Biochemist: The target is an outer membrane efflux protein from Pasteurellaceae, possibly just one domain of it.

Its sequence is: MKSSESAAKAAETRRMPSINLEGSASRHEREVYVGVSWDIYNQASKYEVEKSQYTKAAAEAKLREIQLDVTEKARTAELEMFRSQKLAKTTQRQIKLQRKVVDDTELQFDIATKSLLNLLDAYQELTSVQAEEVAARNDYRDAALLYLVSQAKVASWAGFSTLNLTEEKGK

The starting minibinder is: MRREERLARLRRLSPEETAELKRRIIGIGRLFDRVADALSEDPDSPELIREYREAQALFREARDIAEDLEAVERERR

How does it sit?

Structural biologist: Its second and third helices lie against the target's helices. Binder I25, I26 and F59 cover a hydrophobic patch around target L116, L120 and Y123, while binder R30, D37, D44 and R63 form salt bridges with target E106, R99, R141 and D121, respectively. All these structures and binding effects are computed estimates, awaiting experimental confirmation. Each trial is compared with the parent, the best design so far.

Biochemist: Does I26M+F59R+E70S reduce the binder's predicted affinity for the target?

Structural biologist: Yes, predicted affinity drops sharply. In the parent, I26 touches target F109, L116, L119 and Y123, F59 meets L120, Y123 and Q124, and E70 rests on L117. The variant has no reliable pose. Arginine may suit that greasy patch poorly, but the replacements can't be separated.

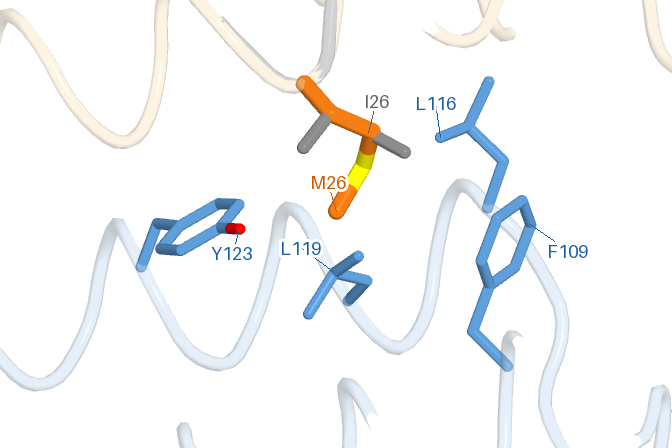
I26M overlaid on the parent's pose near target F109, L116, L119 and Y123, with the old side chain gray, the new orange and target residues blue. Dashes in these pictures mark polar contacts in a single prediction; the description keeps to bonds found in a majority of the models.

Biochemist: Would S40G+Y52A+F59T be expected to bind less well than the parent?

Structural biologist: Yes, much weaker binding is predicted. S40 normally hydrogen-bonds to target R137, and Y52 leans on T127. The model can't place this variant confidently; losing two aromatic rings and putting flexible glycine in a helix could both contribute.

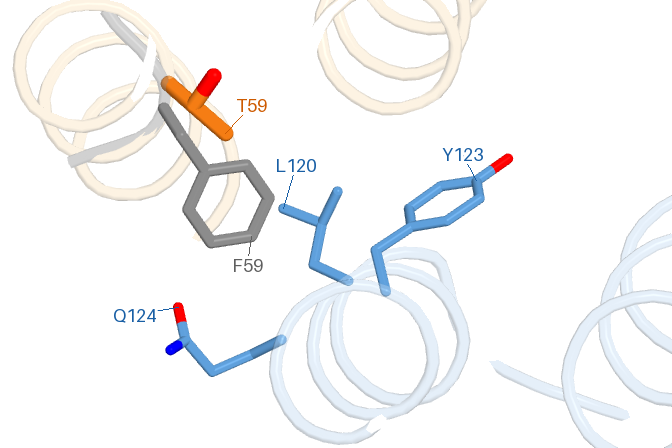
F59T overlaid on the parent's pose beside target L120, Y123 and Q124.

Biochemist: Does Y52T alone cost us anything in binding?

Structural biologist: Yes, binding is predicted to fall, and the pose becomes uncertain. Short, branched threonine probably can't replace the ring's packing against target T127.

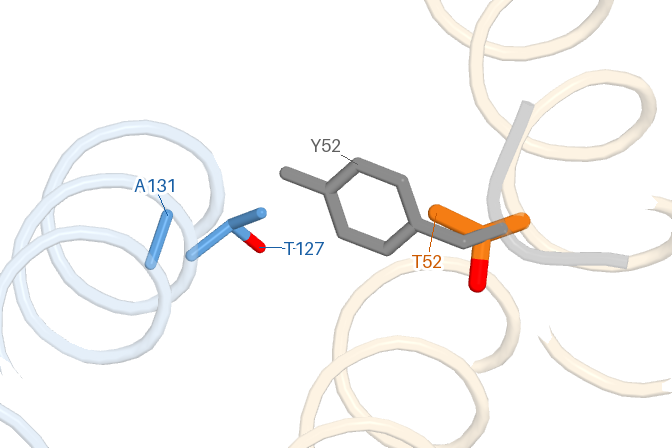
Y52T with target T127 and A131.

Biochemist: Should I prioritize S40Y+F59Y+E70Y when choosing binders to make?

Structural biologist: No, deprioritize it; predicted binding falls. Tyrosines now occupy the positions facing target R137, L120 and L117. Extra bulk or a buried hydroxyl might interfere, but without a dependable pose that is conjecture.

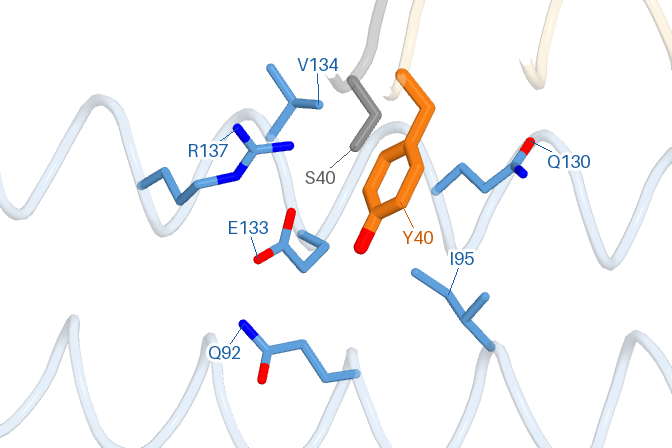
S40Y among target Q130, E133, V134 and R137.

Biochemist: Could R30Y cost the binder some of its grip?

Structural biologist: Yes, the modelled grip loosens, and no convincing pose emerges. Arginine pairs with target E106 and lies against Y123. Tyrosine can't form that salt bridge, which suggests the charge matters.

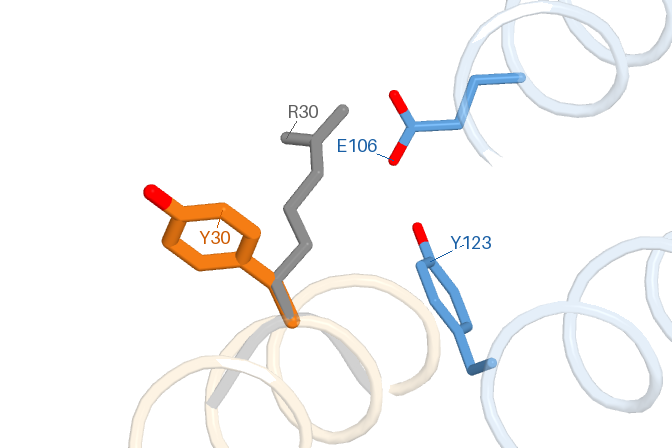
R30Y overlaid on the parent's pose near target E106 and Y123.

Biochemist: Does A36T reduce the computed affinity?

Structural biologist: No, predicted affinity stays about level, so we keep the parent. Threonine touches target T127 and Q130, as alanine does. Nearby changes may cancel: binder D33, for example, gains a salt bridge to target R99 but loses contact with Y123.

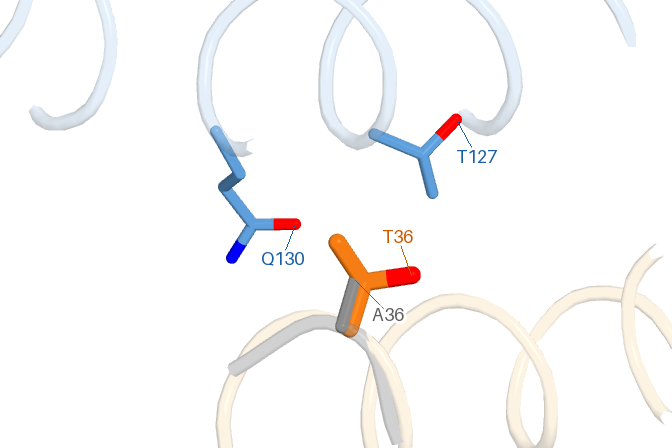
A36T against target T127 and Q130.

Biochemist: Is R30H+R63Q+E67R predicted to bind less well?

Structural biologist: Yes, weaker binding is expected. It removes the arginines that pair with target E106 and D121, and changes the glutamate resting on L117. Lost charge pairing is a plausible cause, though the variant's placement is too uncertain to tell.

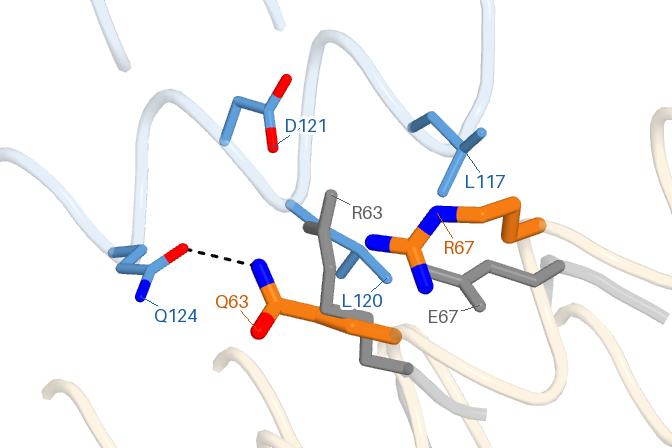
R63Q and E67R near target L117, L120, D121 and Q124.

Biochemist: Does I25M+G29N+A36Q cost us any binding?

Structural biologist: Yes, the predicted loss is large, with no trustworthy pose. In the parent, I25 sits against target L116 and L120, G29 only grazes Y123, and A36 meets T127 and Q130. Longer side chains along this face might hold the helices apart.

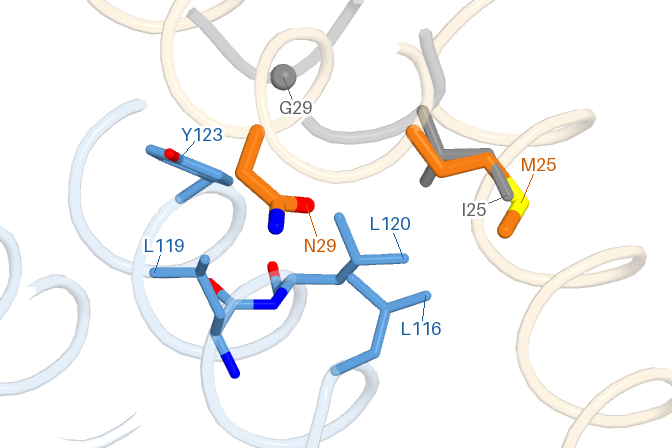
I25M and G29N overlaid on the parent's pose near target L116, L119, L120 and Y123.

Biochemist: Should I prioritize I26A?

Structural biologist: Yes, predicted binding rises, and this becomes the parent. Alanine keeps target F109 but gives up L116, L119 and Y123. Farther along, binder D37 gains a hydrogen bond to target Q130 and binder P43 reaches V134, though D33 and F59 lose some packing. Perhaps the smaller side chain lets the helix settle better.

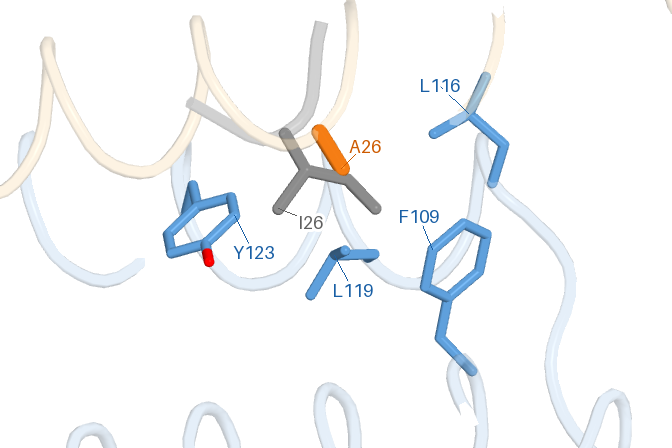
I26A facing target F109, L116, L119 and Y123.

Biochemist: Could R30K loosen the grip?

Structural biologist: No, the computed grip stays much as before, and arginine remains. In this parent R30 lies against target Y123; lysine instead forms a salt bridge with E106. Given the tyrosine result, either long, positive side chain seems to serve.

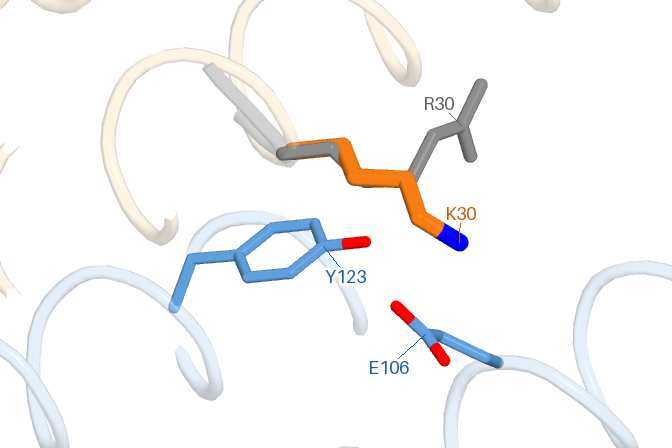
R30K beside target E106 and Y123.

Biochemist: Does E67V lower the modelled affinity?

Structural biologist: No, predicted affinity is essentially unchanged, so it isn't adopted. Valine rests on target L117 just as glutamate does, so the charge looks dispensable.

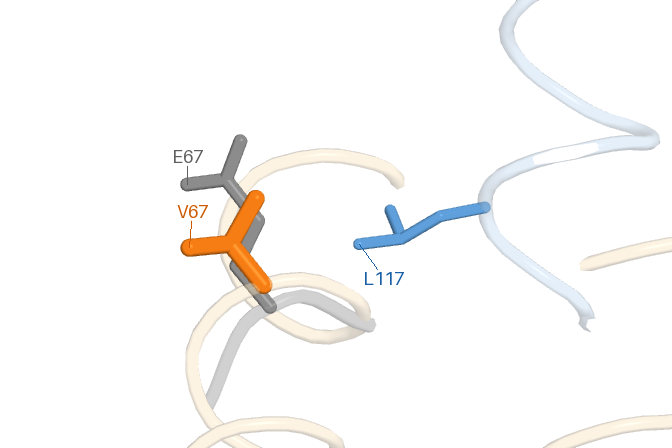
E67V next to target L117.

Biochemist: Would weaker binding be expected from D33M?

Structural biologist: No, better binding is predicted, and it joins I26A in the parent. Aspartate touches target Y123, while methionine reaches L126 as well. A flexible, nonpolar chain probably suits those neighbours better than a carboxylate, which is costly to shield from water.

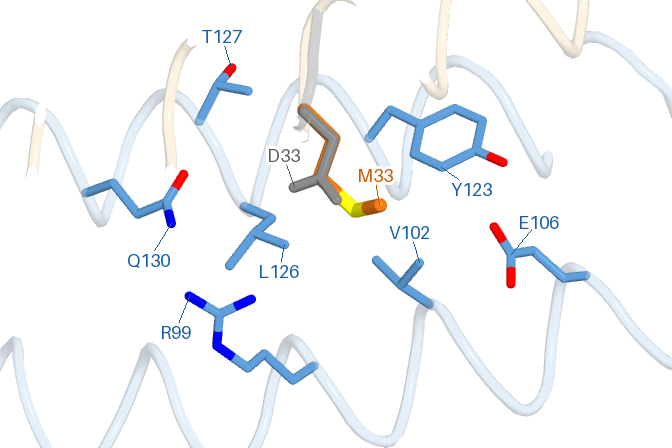
D33M with surrounding target residues, including Y123, L126, T127 and Q130.

Biochemist: Does K22A+D44S+E70D cost us anything?

Structural biologist: Yes, the prediction is a loss of binding. K22 lies against target L116, which alanine only brushes, and serine abandons D44's salt bridge with target R141. D70 still meets L117, but binder E67 slips off it. Any of these could contribute.

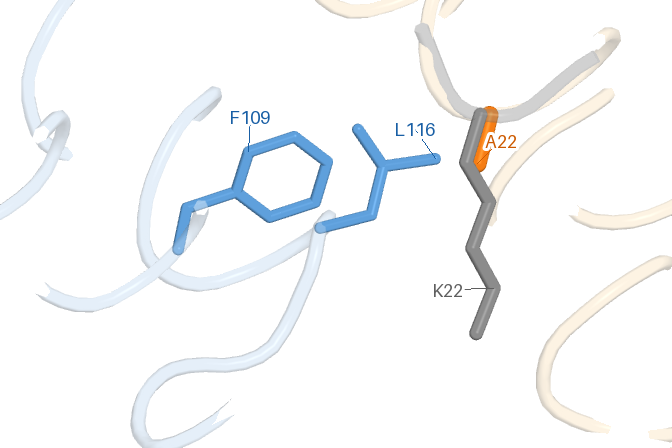
K22A near target F109 and L116.

Biochemist: Should F32L+A36L+S40L be a priority?

Structural biologist: Yes, predicted binding rises, and all three enter the parent. L32 keeps phenylalanine's contact with target T127, and L36 extends from T127 to Q130 and A131. L40 retains the backbone hydrogen bond to R137 while adding packing against Q130, E133 and V134. Binder L39 also reaches V134, though A26 leaves target F109. The leucines seem to fill out this stretch, but the credit belongs to the set.

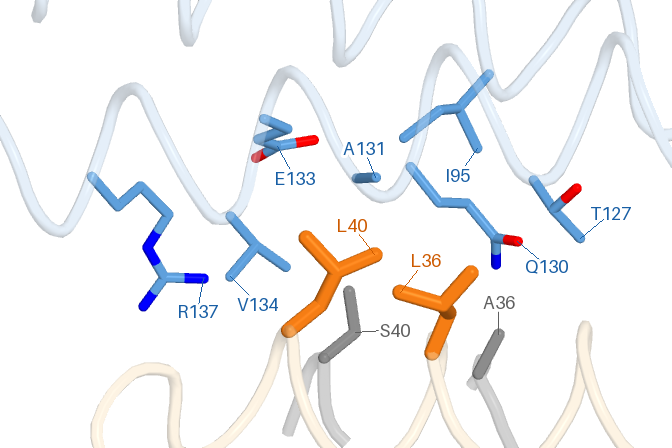
S40L and A36L along target T127, Q130, A131, E133, V134 and R137.

Biochemist: Could E70L cost some grip?

Structural biologist: No, the modelled grip holds about steady, and the parent stands. Leucine and glutamate both touch target L117, so extra hydrophobicity apparently buys little here.

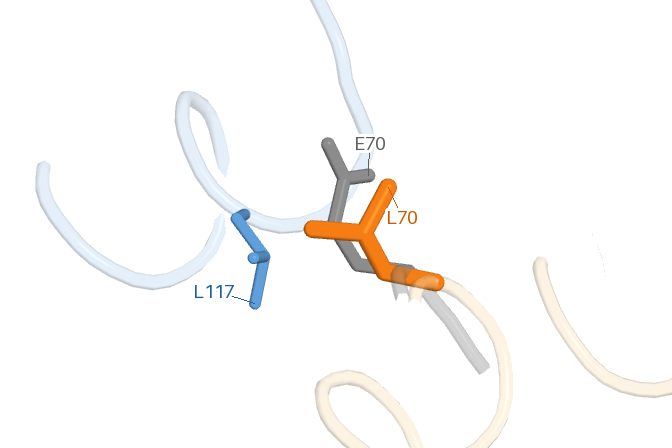
E70L next to target L117.

Biochemist: Does V35R+L36E+A62T reduce the computed affinity?

Structural biologist: Yes, predicted affinity falls steeply. Neither R35 nor T62 makes a lasting target contact. E36 still meets target T127 and Q130, but trades leucine's packing on A131 for a hydrogen bond to its backbone, and binder L39 and L40 lose contact with V134 and E133, respectively. A partly buried charge may be responsible, though it isn't tested alone.

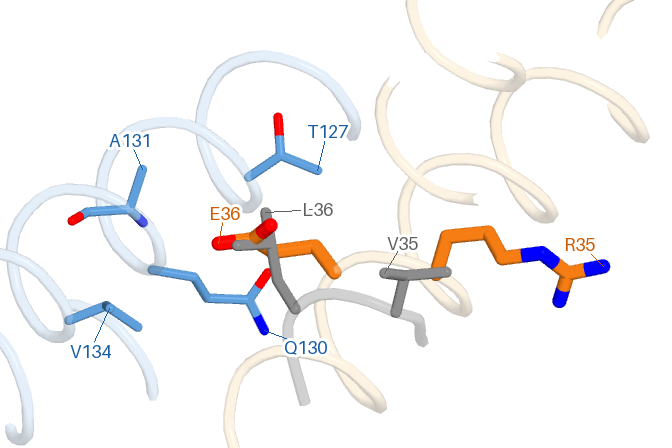
L36E and V35R near target T127, Q130, A131 and V134.

Biochemist: Would T18I+R63Y+E67H be expected to bind less well?

Structural biologist: No, comparable binding is predicted, so the parent stays. Position 18 has no steady target contact either way. Y63 swaps the salt bridge with target D121 for a hydrogen bond, keeps L120 and adds packing on L117 and D121, while H67 nearly lets go of L117. The changes may offset each other.

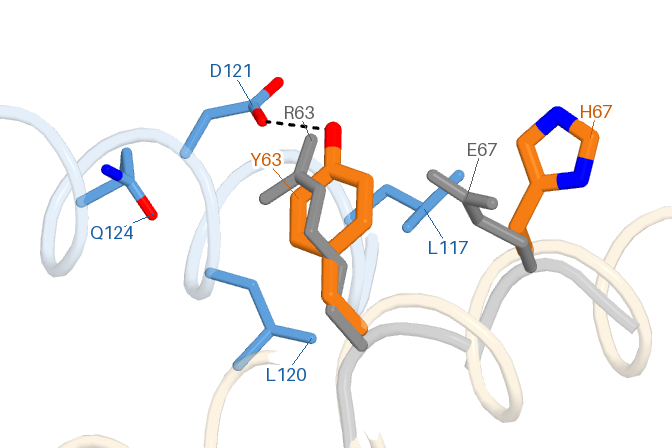
R63Y and E67H around target L117, L120, D121 and Q124.

Biochemist: Does M33H+P43L+E67Q cost us binding?

Structural biologist: Yes, a great deal, according to the prediction. H33 keeps methionine's contacts and adds target Y123, and Q67 stays on L117. In the loop, L43 touches target V134, R137 and R141 but lacks proline's backbone hydrogen bond to N138. Binder L36 and F59 also lose some packing. The contacts don't readily explain so large a drop.

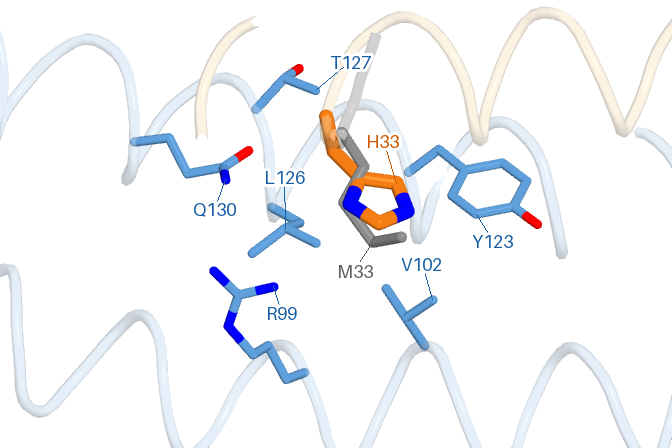
M33H with surrounding target residues, including Y123, L126 and Q130.

Biochemist: Which design comes out best overall?

Structural biologist: The one carrying I26A+F32L+D33M+A36L+S40L. It is predicted to bind far better than the start, with a confidently modelled interface.

Its sequence is: MRREERLARLRRLSPEETAELKRRIAGIGRLLMRVLDALLEDPDSPELIREYREAQALFREARDIAEDLEAVERERR

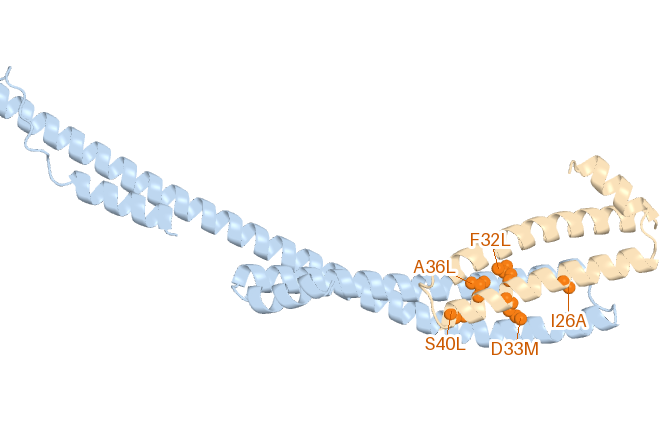
The final complex, with the target pale blue, the binder pale orange and side chains that differ from the start as orange spheres.

Biochemist: So what does this target want from a binder?

Structural biologist: The predictions favor a nonpolar stripe along the binder's second helix: methionine at 33 against target L126, and leucines at 32, 36 and 40, supported as a group, covering T127 through V134. At 26, small alanine beats isoleucine. Binder I25 and F59 cover the patch around target L120, and every variant changing either fares worse, though always alongside other replacements.

Around that core, the predictions favor arginine or lysine at 30 near target E106, and tyrosine over threonine at 52. The best model also pairs binder D37, D44 and R63 with target R99, R141 and D121, and keeps P43 in the loop. Positions 67 and 70 are tolerant, but making either hydrophobic brings no clear gain.

Avoid tyrosine at 30 and, more tentatively, charge at 36 or 59 and stripping side chains such as K22 and D44 together. Extra contacts alone don't ensure better predicted binding; how the whole helix sits seems to matter more.